User: The target is a cyclophilin-like domain-containing protein from Bacteroidota.

Target sequence: MKIRIKGNSVRLRLTKSDVQALRETGNVSESTVISPGNIFTYILQKNTEAPRMYCSFSEGKMTVHLPHDKLCTLIYTEEIGVQDYAENGQEGGLFLLVEKDLKCLDTTSEDQSDMFDNPKTSC

Starting nanobody sequence: QWQLVESGGGLVQAGGSLRLSCTASGFTVSKYVMGWYRQTAGNEREWVAIIEESGTTAYADSVKGRFTISRDNAKNTVYLQMNSLKPEDTAVYYCAAQDFERFKYSWGQGTPVTVSS

Co-folded model of the target and the binder:
């Protein structure tokens, strides 16, 4: 699972294996040791009680919550991604985007074997 | 090789019921995620209900409490029981099998359902 943070936006990109983990266990997690003793963790979490997507952050863990219809759209349809805005105390809120990680048709050194097919001819 | 044949569609009055059937050949329905989807003219196909290999079910919020997905493994058939039908349920209904190893769908031909007011 890849993360991109730019301003008031958080984007998660899921491989095929990530979608399988989300279907089977209800979450996907990735951790990075930022410095000695300091771990950043980002989590995509099923949350069928939530009325819409939101993001929580505590103790080095960022969790993006998926409500029922968003979760099922992502897993059981061919939709590329799901999105929402969450309250964060800033004008316009926090943009949340969770999408399938699409293969790049341009030259790349990245292993794309677990990525989804891209309907576009180039990235 | 894989085939899915839907039946049971038709015209029904609002508040009525229909039962859709999807008979599979070339594979065993209990080994895949089976689902019902629907499409109205000019719109993308939307999911309605799924039944997982385990038998666990999930429904779109718009049909929850009115529609029931089930399967009969002996007949290799998946059903959609549609109760309390509304005009908004008018669509072509498709059965699909989802292969989570290949991330590919196998689709039926669709069965039209019309709910009149």

Expert: All structures and outcomes here are computed predictions, untested by experiment.

User: Say we give the binder phenylalanine in place of Ile50, numbering sequentially along each chain. Gain, loss, or no real change in predicted binding?

Expert: A large predicted loss. Ile50, in CDR2, rests against the target's Tyr76. With phenylalanine there, the binder has no reliable placement, so its new contacts are unknown. The rigid ring may be too bulky for this spot. The starting design remains the parent.

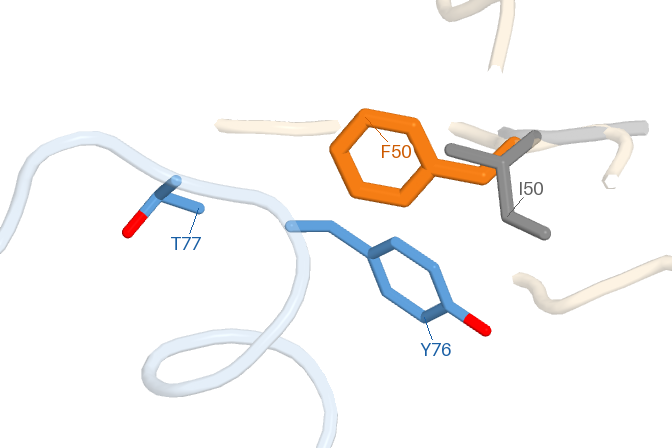
Phenylalanine in place of Ile50 near target Tyr76 and Thr77, with the old side chain gray, the new one orange and target residues blue. Each close-up shows one of several predicted models, with close polar atoms joined by dashes; the text counts only contacts that most of the models share.

User: True or false: relative to the parent, threonine in place of Arg102 is expected to favor binding.

Expert: True. This CDR3 position only grazes the target's Lys16 with either side chain, so the contacts do not explain the gain. Removing a positive charge near a lysine could ease repulsion. This variant becomes the parent.

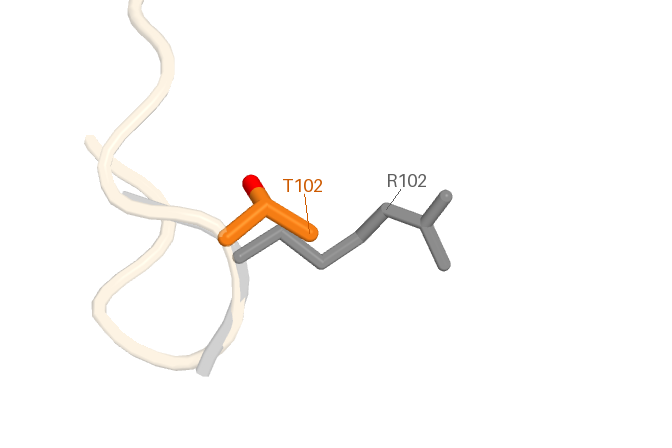
Threonine in place of Arg102, with no target residue close enough to be drawn.

User: Say what isoleucine in place of Phe100 does to the interaction.

Expert: It loosens the predicted interaction. Phe100, in CDR3, lies against the target's Gln20, Arg23, Ile75 and Tyr76, spanning two helices. Isoleucine keeps the backbone hydrogen bond to Gln20 but loses that packing, although binder Glu52 now leans on Arg23. The shorter, branched side chain probably cannot fill the same space. The parent keeps Phe100.

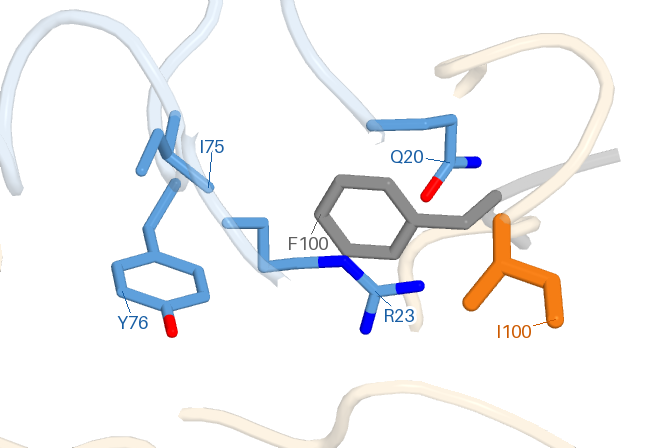
Isoleucine in place of Phe100, with target Gln20, Arg23, Ile75 and Tyr76.

User: Suppose we put tyrosine in place of Phe100. Gain, loss, or no real change?

Expert: A large loss in modelled binding. Tyrosine keeps most of the old contacts and adds a hydrogen bond to the backbone of target Val19, but loses touch with Tyr76. Elsewhere, binder Glu52 gains packing against Arg23, while binder Asp61 and Gln98 lose their hydrogen bonds to target Asp69 and Ile75, respectively. Accommodating the hydroxyl may shift the binder. The change is dropped.

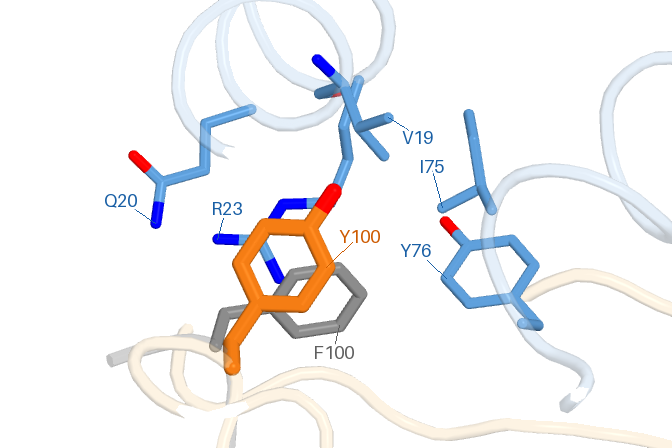
Tyrosine in place of Phe100, with target Val19, Gln20, Arg23, Ile75 and Tyr76.

User: True or false: tyrosine in place of Phe103, together with tryptophan in place of Tyr105, would favor binding.

Expert: False; these CDR3 changes are predicted to disfavor it strongly. Phe103 nestles among the target's Lys16, Val19, Gln20 and Phe116. Tyrosine adds a hydrogen bond to the Lys16 backbone but gives up Val19 and Gln20. Tryptophan at 105 still covers target Tyr76, Thr77 and Glu78, without the old hydrogen bonds to their stretch of backbone. Binder Gln98 also loses its bond to Ile75. Both replacements are larger and may crowd the interface, but neither can be blamed alone. The parent stays.

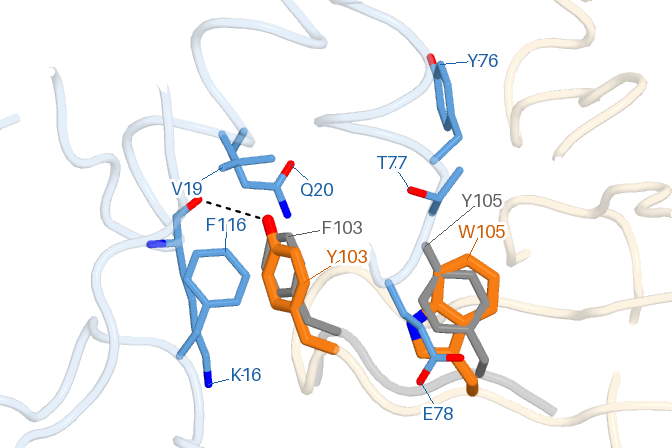
Tyrosine in place of Phe103 and tryptophan in place of Tyr105, with target residues including Lys16, Val19, Tyr76 and Glu78.

User: What does phenylalanine in place of Ile50 do now that the parent carries Thr102?

Expert: It greatly loosens the computed interaction. The ring touches target Tyr76, as isoleucine does, while binder Asp61 loses its backbone hydrogen bond to target Asp69. That difference hardly explains so large a drop, though it could reflect an awkward fit. Ile50 stays.

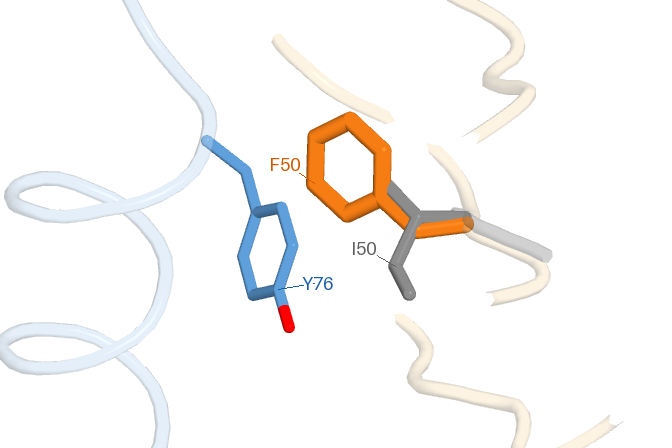
Phenylalanine in place of Ile50, beside target Tyr76.

User: Say we engineer alanine in place of Val33 and glutamine in place of Glu52. Gain, loss, or no real change?

Expert: A large predicted loss. In the parent, Val33 of CDR1 touches target Tyr76, while Glu52 of CDR2 hydrogen-bonds to that tyrosine and forms a salt bridge with target Arg23. The variant has no dependable bound structure. Alanine offers less packing surface and glutamine lacks the charge for a salt bridge, so either or both could be responsible. Neither is kept.

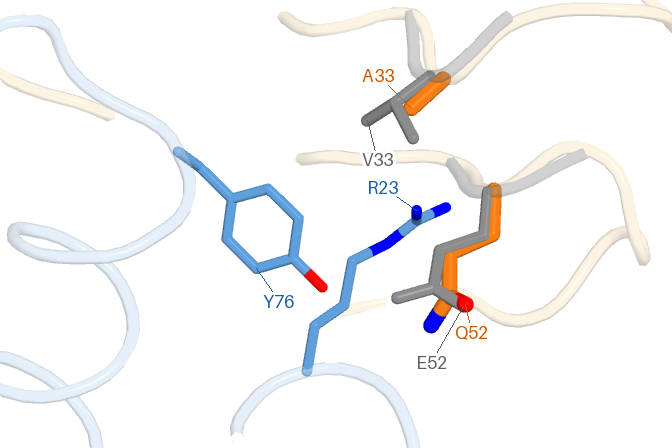
Alanine in place of Val33 and glutamine in place of Glu52, laid onto the parent's pose beside target Arg23 and Tyr76.

User: True or false: isoleucine in place of Gln98 would favor binding.

Expert: True, according to the prediction. Gln98, in CDR3, hydrogen-bonds to the backbone of target Ile75. Isoleucine trades that bond for packing against Tyr76. Nonpolar contact with the aromatic residue seems to be worth more here than the polar link. Ile98 joins Thr102 in the new parent.

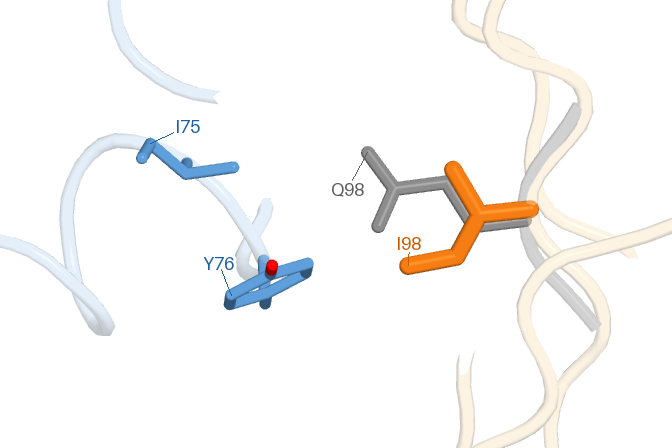
Isoleucine in place of Gln98, with target Ile75 and Tyr76.

User: Say what phenylalanine in place of Glu52 does to the interaction.

Expert: It is expected to loosen it severely. Glu52 pairs with target Arg23, and it both touches and hydrogen-bonds to Tyr76. Phenylalanine can supply neither the charge nor the hydrogen bond, and the variant cannot be placed with confidence. This suggests that the position needs its polar chemistry, though added bulk may also matter. Glu52 stays.

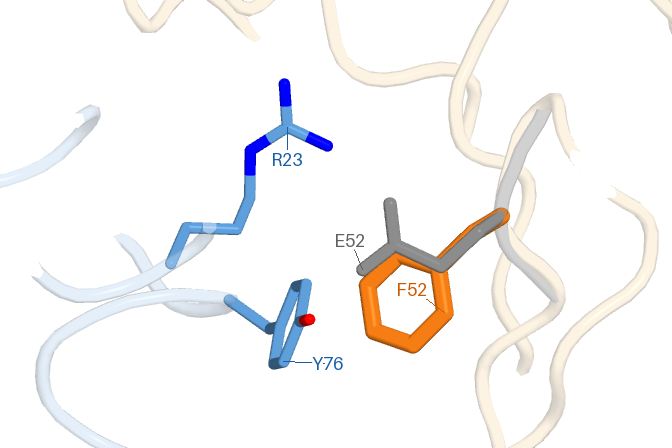
Phenylalanine in place of Glu52, laid onto the parent's pose with target Arg23 and Tyr76.

User: Take glutamine in place of Glu53 plus leucine in place of Phe103. Gain, loss, or no real change?

Expert: A large loss in computed binding. Glu53, in CDR2, also forms a salt bridge with target Arg23, and Phe103 covers the patch around target Val19 and Phe116. How the variant would sit is uncertain. Neutralizing the charge and removing the ring could each hurt, and their effects cannot be separated. The parent is unchanged.

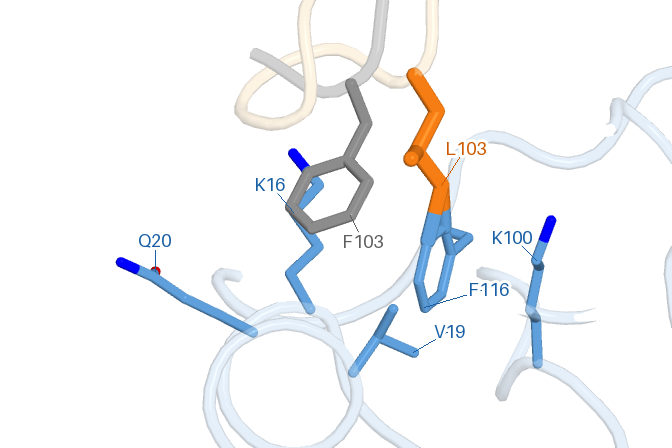
Leucine in place of Phe103, with target residues including Lys16, Val19, Gln20 and Phe116.

User: True or false: methionine in place of Phe100 would favor binding.

Expert: False; predicted binding is about the same. Methionine retains the backbone hydrogen bond to target Gln20 and the packing against Arg23, but not the contacts with Ile75 and Tyr76. Its long, flexible, nonpolar chain may be an adequate substitute for the ring. With no clear gain, the parent keeps Phe100.

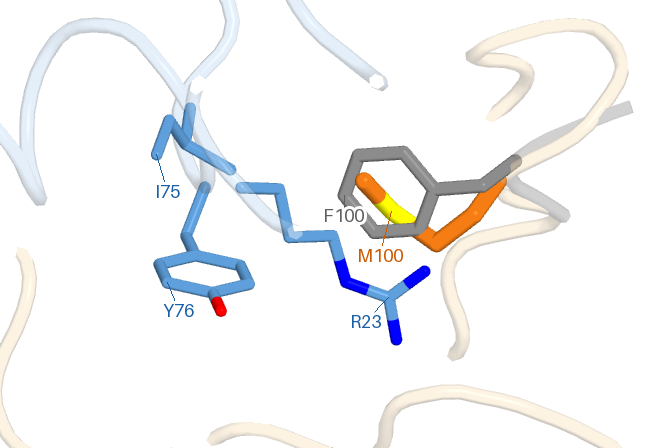
Methionine in place of Phe100, with target Arg23, Ile75 and Tyr76.

User: What does valine in place of Phe100 do to the interaction?

Expert: It loosens the modelled interaction. Valine keeps the links to target Gln20 and Arg23 and loses Ile75 and Tyr76, just as methionine does, so the contacts alone do not explain the difference. Like isoleucine, valine is short and branches next to the backbone, which may suit this position poorly. It is not carried forward.

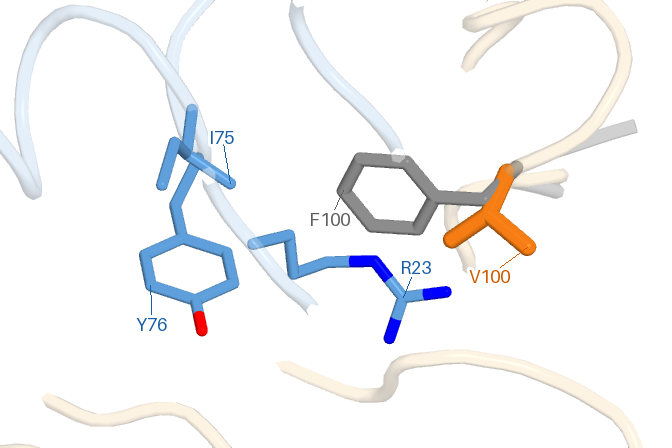
Valine in place of Phe100, with target Arg23, Ile75 and Tyr76.

User: Say we put phenylalanine in place of Ile50 with Ile98 now present. Gain, loss, or no real change?

Expert: A predicted loss. The ring reaches target Cys72 as well as Tyr76, and the binder's framework Trp47 picks up target His68. The added contacts do not account for the result; the ring may carry a cost in fit that outweighs them. The parent retains Ile50.

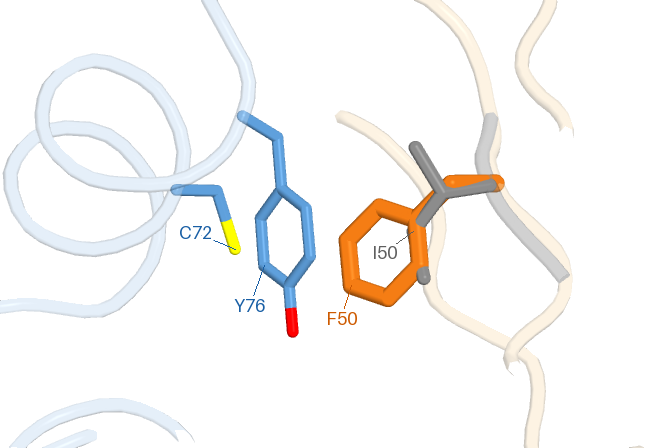
Phenylalanine in place of Ile50, with target Cys72 and Tyr76.

User: True or false: isoleucine in place of Tyr105 would favor binding.

Expert: False; binding is expected to be essentially unaffected. Isoleucine still lies against target Thr77 and Glu78, but loses the packing with Tyr76 and the hydrogen bonds to the backbones of Tyr76 and Thr77. Those bonds apparently bring little net benefit, perhaps because the hydroxyl must shed water to make them. The parent stays as it is.

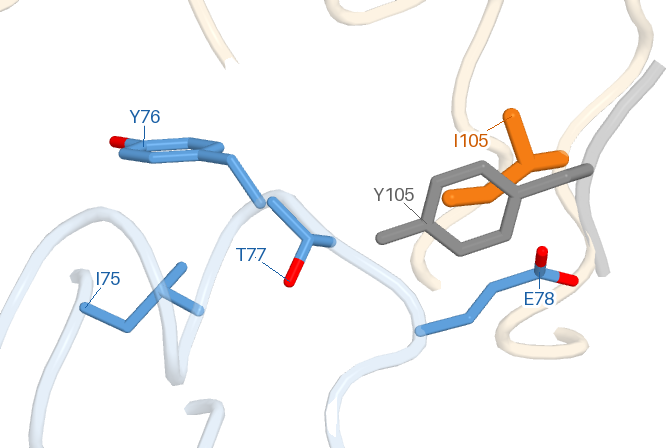
Isoleucine in place of Tyr105, with target Ile75, Tyr76, Thr77 and Glu78.

User: Say what isoleucine in place of Ala58, together with phenylalanine in place of Tyr105, does to the interaction.

Expert: The pair tightens the predicted interaction. Ala58, in CDR2, merely brushes target His68, whereas isoleucine reaches Tyr76. Phe105 preserves the packing along target Tyr76, Thr77 and Glu78 without tyrosine's hydrogen bonds. In the binder's framework, Trp47 gains contact with target His68 and Asp69, and Trp107 with Glu78. Fuller nonpolar cover around Tyr76 is a plausible reason, though neither change can take the credit alone. Both enter the parent.

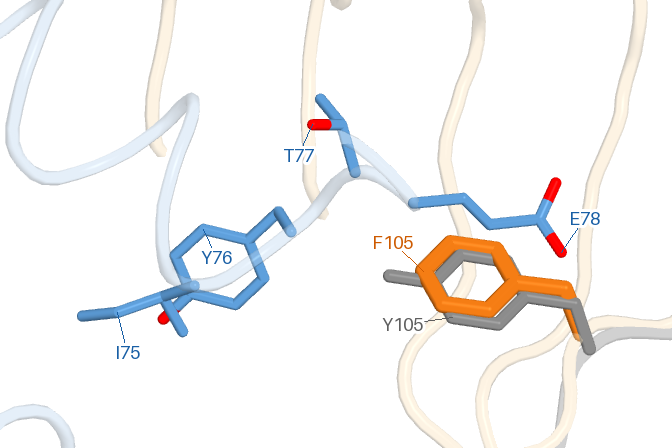
Phenylalanine in place of Tyr105, with target Ile75, Tyr76, Thr77 and Glu78.

User: Suppose we introduce tyrosine in place of Glu52 and phenylalanine in place of Ile98. Gain, loss, or no real change?

Expert: A large predicted loss. Both original residues touch target Tyr76, and Glu52 also provides its hydrogen bond and the salt bridge to Arg23. No trustworthy placement emerges for the variant. Lost charge, crowding by the larger rings, or both could explain it. Neither change is kept.

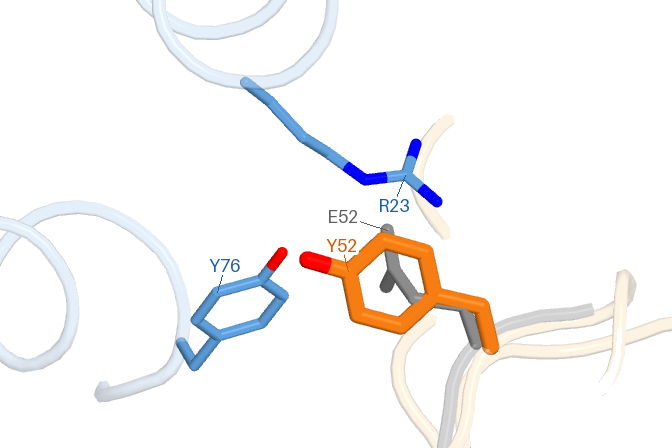
Tyrosine in place of Glu52, laid onto the parent's pose with target Arg23 and Tyr76.

User: Which design ranks best overall?

Expert: The one carrying Ile58, Ile98, Thr102 and Phe105. It is predicted to bind far better than the start, and its interface is modelled with confidence.

Final sequence: QWQLVESGGGLVQAGGSLRLSCTASGFTVSKYVMGWYRQTAGNEREWVAIIEESGTTIYADSVKGRFTISRDNAKNTVYLQMNSLKPEDTAVYYCAAIDFETFKFSWGQGTPVTVSS

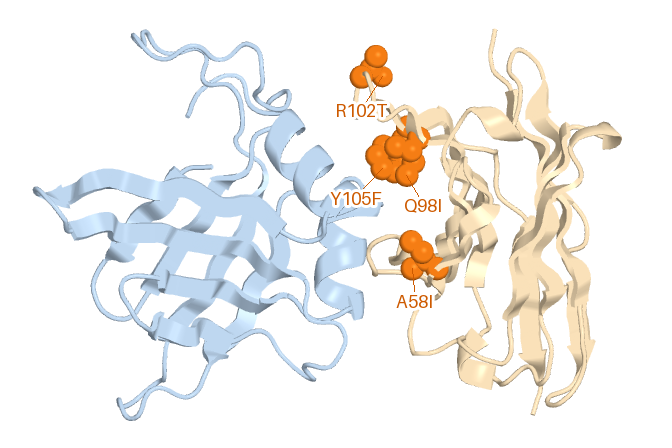
The whole final complex, with the target pale blue, the binder pale orange and the side chains that differ from the start as orange spheres.

User: What does this target want from a binder?

Expert: The predictions favor a close nonpolar fit around target Tyr76, supplied by binder Val33, Ile50, Ile58, Ile98, Phe100 and Phe105. Beside it, they favor keeping acidic Glu52 and Glu53 facing target Arg23. The evidence is firmer for Glu52, since Glu53 is only changed as part of a pair.

Binder position 100 does best with phenylalanine or methionine, and position 105 appears to need packing more than a hydroxyl. Phe103 covers the target's Val19 and Phe116 patch, and threonine is preferred to arginine at 102. Binder Tyr37, Trp47 and Trp107 also make contact, and Lys104 forms a salt bridge with target Asp117, but no variant tests these.

The predictions argue against phenylalanine at binder position 50 or 52, and against valine, isoleucine or tyrosine at 100. The paired changes that replace Val33, Glu52, Glu53 or Phe103 also fare badly. Overall, they favor side chains that fit around Tyr76 while preserving the charge pairing with Arg23; a bigger ring or an added hydrogen bond is not enough by itself.